# Mutating a nanobody against a spore coat protein U domain

A surface made largely of small side chains gives a binder little to grip. The site on this target, a spore coat protein U domain-containing protein from Alphaproteobacteria, consisted of strands and adjoining loops rich in glycine, alanine and serine, with a few larger aliphatic and polar residues among them. The problem for a nanobody was to cover the nonpolar surface closely without leaving buried polar groups unpaired.

Target sequence: MRKYLLPIIAGAMAIGSTSAFALQASDNFQARITIQTSCIVTADDLDFGNVGVIVGGEAASANVDVNCSAGTAYTLSFDSASIVTSYNSSMVNGGSSVDYSAAISGGGGTGPATFTINGVLPNQVTPAAGIYTDNQTVYVNY

Starting nanobody sequence: EVQLVESGGGVVQPGGSLRLSCVASRILVRDYPMAWYRQTPGNQRDWLATIFPKGDTLYADSVKGRFTVSRDNAKNTVYLQMNSLRPEDTALYYCRDIRDGYWGQGTLVTVSS

Each effect below reflects a model's rating of a predicted interface, so both structures and outcomes were computed, not measured. A script chose the mutations and applied them to the best design so far. Residues are numbered sequentially along each chain, without an antibody numbering scheme.

## 1. F52S, D56Q and L58W

The first design changed three CDR2 residues. In the starting nanobody, F52 lay against target N118 and V120, while D56 touched target I104 and S105 and hydrogen-bonded to N118. L58 covered target S101, A102, A103, G119 and V120.

The result was a large predicted loss, and the starting design was kept. The model could not place the variant reliably, so it had no contacts to interpret. Removing a ring at 52, neutralizing and lengthening 56, or adding a bulky indole at 58 could each have been responsible.

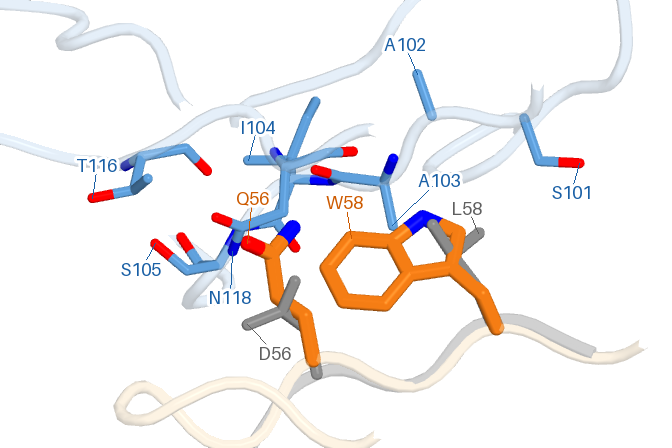
L58W and D56Q near target S101 to S105, T116 and N118, with the variant overlaid on the earlier pose, old side chains in gray, new ones in orange and target residues in blue. Only one of the repeated predictions is pictured each time, with dashes for its possible hydrogen bonds; only those that persist from model to model count as bonds in the text.

## 2. I98K

In CDR3, I98 only grazed target G57 and A59. This design replaced it with lysine.

Predicted affinity fell sharply, and the mutation was dropped. No dependable binding arrangement emerged. The light contacts of isoleucine did not explain so large an effect, although a charge beside this nonpolar patch may have been costly to strip of water.

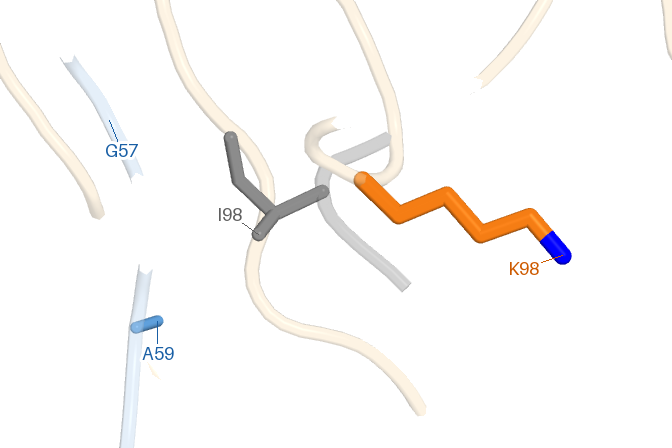
I98K beside target G57 and A59.

## 3. K54A, T57L and L58F

Binder K54 rested on target S105 and formed hydrogen bonds to T116 and the backbone of T114. Binder T57 brushed target A103, and L58 lay across the target patch of S101 to A103, G119 and V120.

Together, the mutations outperformed the starting design in silico, and all three were carried forward. A54 had only faint contact with target S105 and N118, and L57 had no persistent partner. F58 kept the leucine's contacts and added target N118. Elsewhere, binder F52 gained target A59, D56 lost target I104, and the hydrogen bonds from binder R45 to target N123 and from binder D61 to target N88 disappeared.

A flat phenyl ring may have covered the small target residues better than leucine did, but this design could not assign the gain to any one mutation.

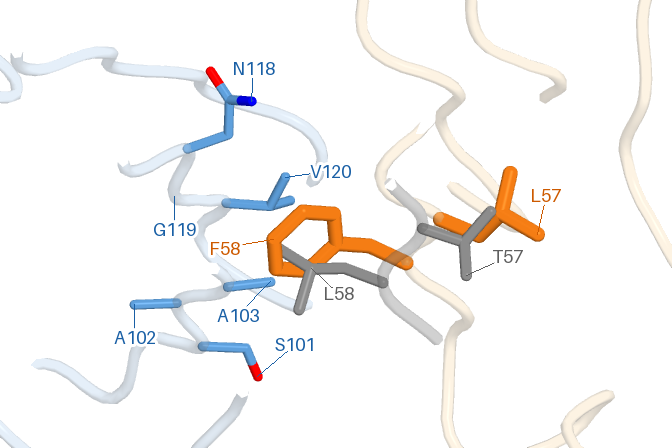
L58F and T57L with target S101 to A103 and N118 to V120.

## 4. Y32R

Arginine replaced Y32, a CDR1 residue that had no consistent contact with the target.

This gave a predicted gain and became the best design so far. R32 made no lasting target contact either, but binder P33 now met target A59, and binder T50 met target V120. The effect may have been indirect, through a small shift in the loops, since no interaction of the arginine with the target accounted for it.

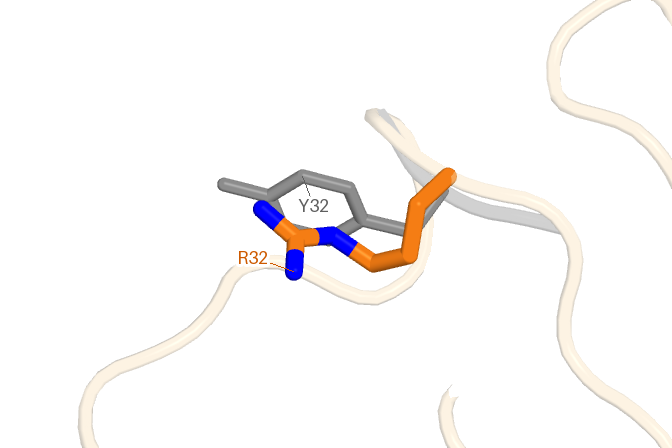
Y32R, with no target residue near enough to be drawn.

## 5. P33W, F52Y and F58V

All three mutated residues lay at the interface. P33 touched target A59, F52 covered target A59, N118 and V120, and F58 spanned target S101 to A103, N118 and V120.

By the model, this design was far less likely to bind, and it was set aside. Its position on the target was uncertain. Larger side chains at 33 and 52 may have crowded the interface while valine left a gap at 58, but these effects could not be separated here.

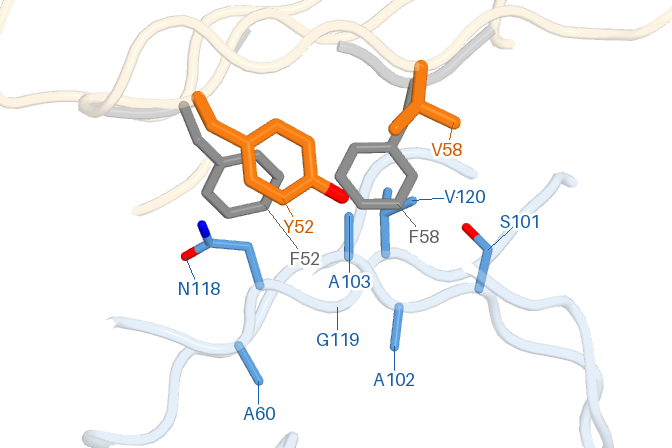
F52Y and F58V with target A60, S101 to A103 and N118 to V120.

## 6. L57T

Binder L57, which had no regular partner on the target, was returned to the original threonine.

Predicted affinity was essentially unchanged, and the best design so far kept its leucine. T57 also stayed out of sustained contact, and binder D56 lost its contact with target A103 at no evident cost. Neighboring side chains in a strand point in opposite directions, so 57 probably faced away while 58 faced the target. This suggested that T57L had contributed little to design 3.

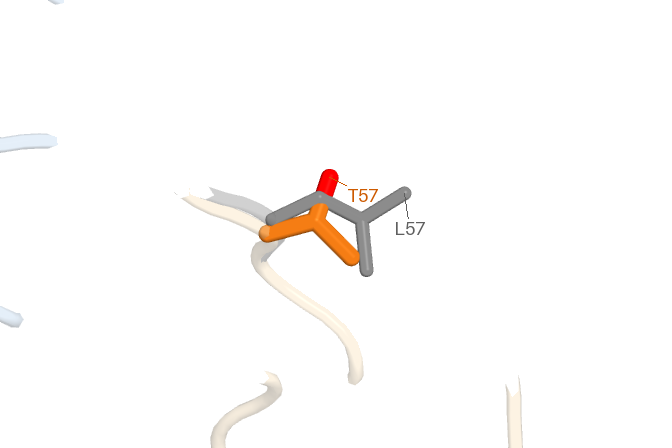
L57T, with no target residue within drawing range.

## 7. F58V

This design tested valine at 58 alone, replacing the ring that lay over target S101 to A103, N118 and V120.

It underperformed by a wide margin in silico, so F58 stayed. The model found no convincing complex. Valine is hydrophobic but short and branched near the backbone, and it probably could not reach across both target strands as leucine and phenylalanine had. This mutation alone could have explained the loss in design 5, though that did not show the other two to be harmless.

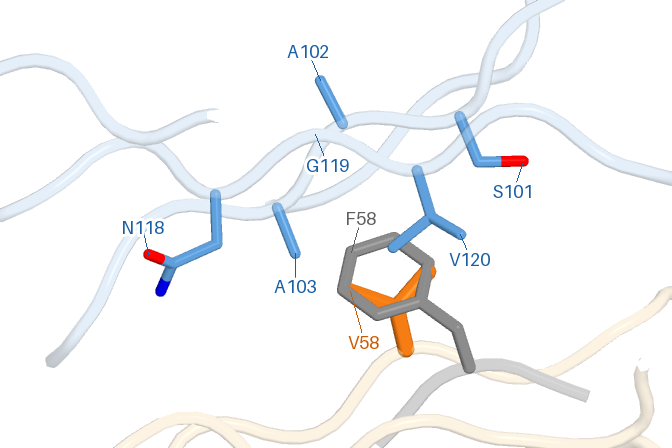
F58V facing target S101 to A103 and N118 to V120.

## 8. F52W, R96S and I98V

One CDR2 mutation was combined with two in CDR3. F52 sat against target A59, N118 and V120, whereas R96 only skimmed target V55 and I98 lightly touched target G57 and A59.

A steep predicted loss followed, and none of the three was retained. With no reliable placement of the nanobody, the cause remained open. Tryptophan may have been too large for its space, or the smaller CDR3 residues may have changed how that loop was supported.

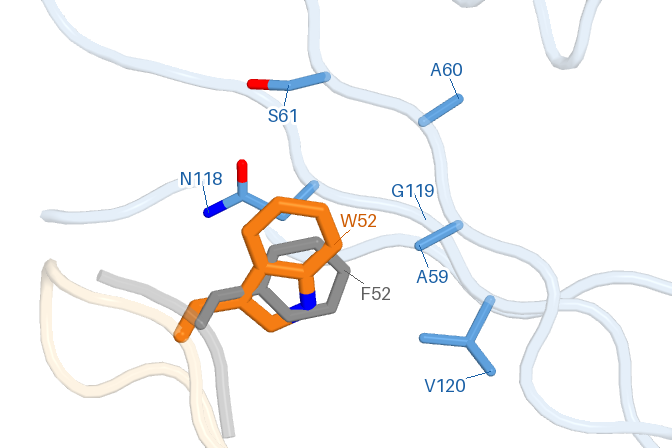
F52W beside target A59 to S61 and N118 to V120.

## 9. F52T

Here the only mutation put threonine in place of binder F52, whose ring contacted target A59, N118 and V120.

The model rated binding much less likely, and phenylalanine was kept. The variant had no well-defined position on the target. A small, partly polar side chain presumably could not bridge target A59 and V120, which suggested that the broad nonpolar surface of F52 mattered.

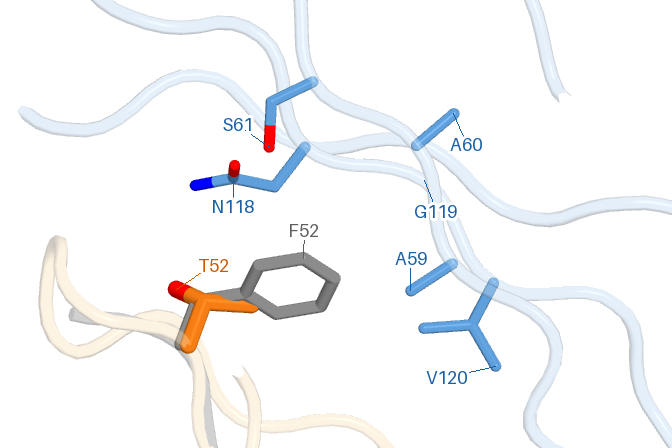
F52T, overlaid on the earlier pose, with target A59 to S61 and N118 to V120.

## 10. F58Y

Tyrosine added a hydroxyl to the tip of binder F58, the ring covering target S101 to A103, N118 and V120.

Predicted affinity fell far below that of the best design so far, which stayed in place. No trustworthy contacts could be read from the variant. The hydroxyl may have lacked room, or it may have been buried without a hydrogen-bond partner. An aromatic ring was evidently not the only requirement here.

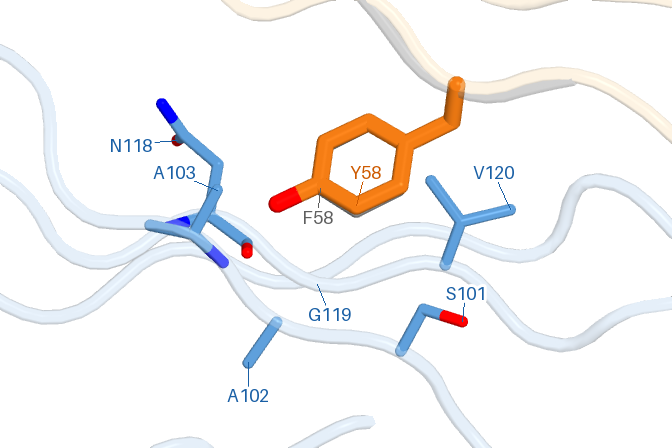
F58Y, superimposed on the earlier pose, with target S101 to A103 and N118 to V120.

## 11. A54E

Binder A54 made only glancing contact with target S105 and N118. This design lengthened it to glutamate.

Predicted affinity rose, and E54 was carried forward. The new side chain lay against target S105 and T116 and formed a hydrogen bond with N118. Its carboxylate probably suited this polar patch, where hydroxyl and amide groups can donate hydrogen bonds. The original lysine had also formed hydrogen bonds here, but the two residues were never compared in otherwise identical designs.

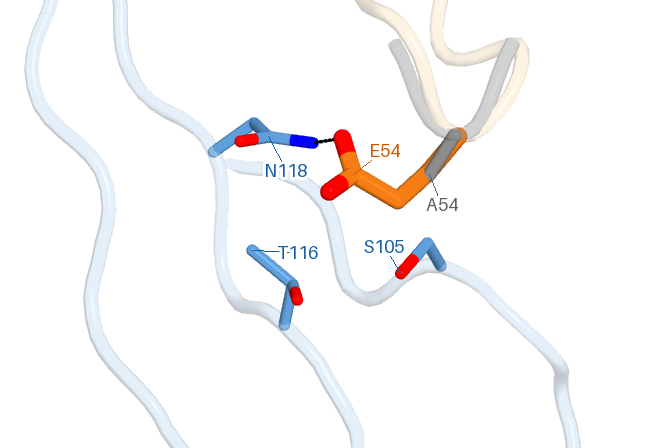
A54E with target S105, T116 and N118.

## 12. E54F

Phenylalanine replaced binder E54, which touched target S105 and T116 and hydrogen-bonded to N118.

The design underperformed heavily in silico, and glutamate remained. F54 only brushed target S105, and binder D56 lost its contact with target A103. The ring could not replace the hydrogen bond, and its nonpolar bulk was probably a poor match for these polar neighbors.

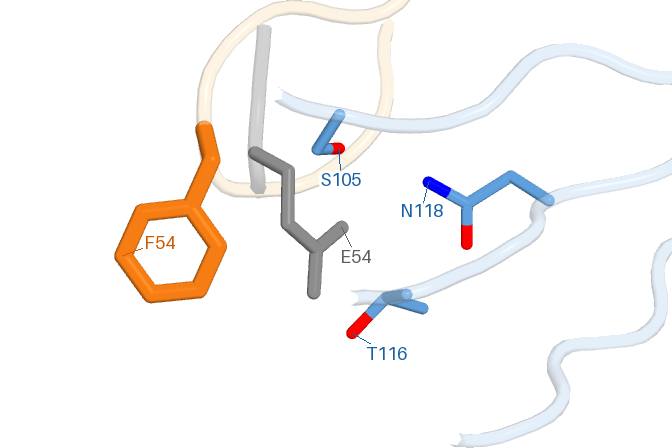
E54F with target S105, T116 and N118.

## 13. F52W, F58Y and I98L

This design enlarged both CDR2 rings and moved the branch point of the side chain at 98. F52 and F58 shared target N118 and V120, with F52 extending to target A59 and F58 to target S101 to A103. I98 just reached target G57 and A59.

The predicted loss was large, and the design was discarded. The model did not settle on a binding mode. F58Y had produced a large loss alone, so the result said little about the other mutations except that they did not rescue it.

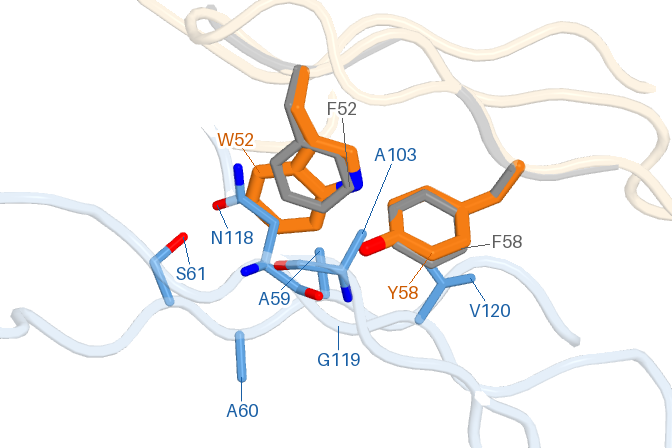
F52W and F58Y, overlaid on the earlier pose, with target A59 to S61, A103 and N118 to V120.

## 14. F58E

Glutamate took the place of binder F58 over target S101 to A103, N118 and V120.

Binding became far less likely, by the model, and F58 was again retained. The variant could not be positioned with confidence. Unlike position 54, this position faced a mostly nonpolar patch, where glutamate would probably have given up the ring's packing and paid to bury a charge.

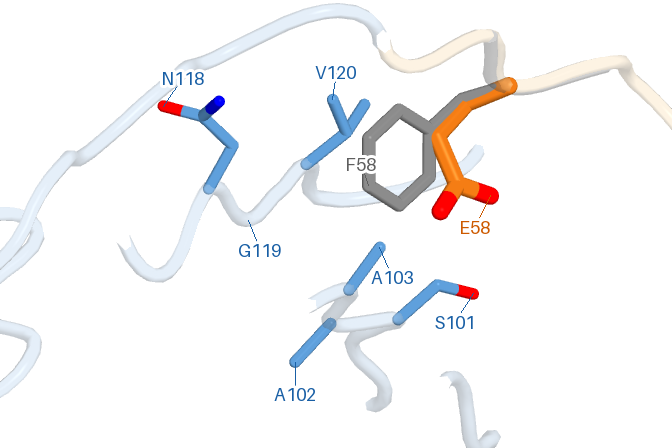
F58E, superimposed on the earlier pose, with target S101 to A103 and N118 to V120.

## 15. F52I, E54T and F58Y

These mutations changed three binder residues that converged on target N118. F52 also touched target A59 and V120, E54 reached target S105 and T116, and F58 covered target S101 to A103 and V120.

Predicted affinity fell steeply, leaving the best design so far unchanged. The modelled complex was too uncertain to interpret. F58Y was again a sufficient explanation, so the separate effects of isoleucine at 52 and threonine at 54 remained unknown.

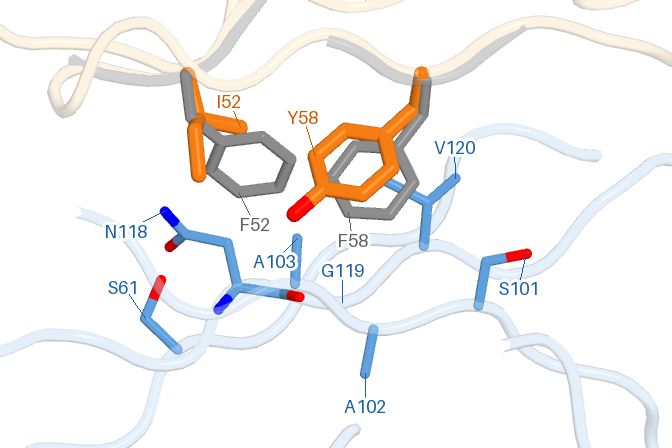
F58Y and F52I, overlaid on the earlier pose, with target S61, S101 to A103 and N118 to V120.

## The resulting nanobody

Design 11 was the best overall, with a confidently modelled interface and a large predicted gain over the start. Its net mutations were Y32R, K54E, T57L and L58F.

Final sequence: EVQLVESGGGVVQPGGSLRLSCVASRILVRDRPMAWYRQTPGNQRDWLATIFPEGDLFYADSVKGRFTVSRDNAKNTVYLQMNSLRPEDTALYYCRDIRDGYWGQGTLVTVSS

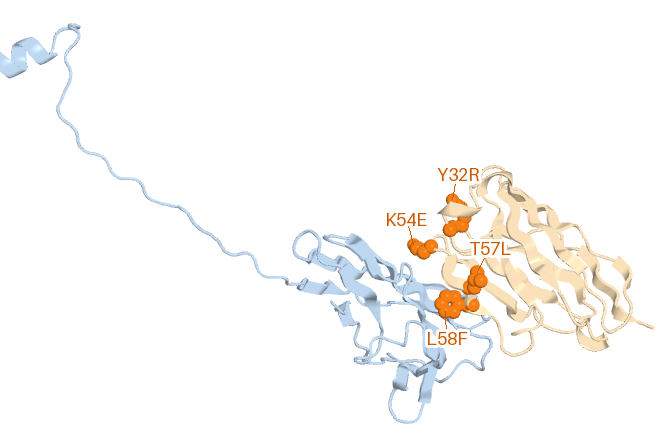
The whole final complex, with the target in pale blue, the binder in pale orange and side chains that differ from the start as orange spheres.

## What the predictions favored

The predictions favored phenylalanine at binder positions 52 and 58. Both rings met target N118 and V120, with F52 extending to A59 and F58 covering S101 to A103. Beside them, the polar patch around target S105, T116 and N118 suited a hydrogen-bond acceptor, with glutamate preferred to alanine or phenylalanine at binder position 54. Binder D56 also hydrogen-bonded to N118, but was never mutated alone.

Three untested binder residues completed the interface. Y37 hydrogen-bonded to the backbone of target G56, T50 touched target V120, and W47 covered target G56, G57, V120 and P122 while making a backbone hydrogen bond to N123. Away from direct contact, arginine was favored over tyrosine at binder position 32, and 57 accepted either leucine or threonine.

The single mutations argued against a short, hydroxyl-bearing or acidic side chain at 58, a small polar one at 52, a nonpolar ring at 54 and lysine at 98. Overall, the model preferred plain phenyl rings over the target's small and nonpolar residues, with carboxylates placed where polar partners were within reach.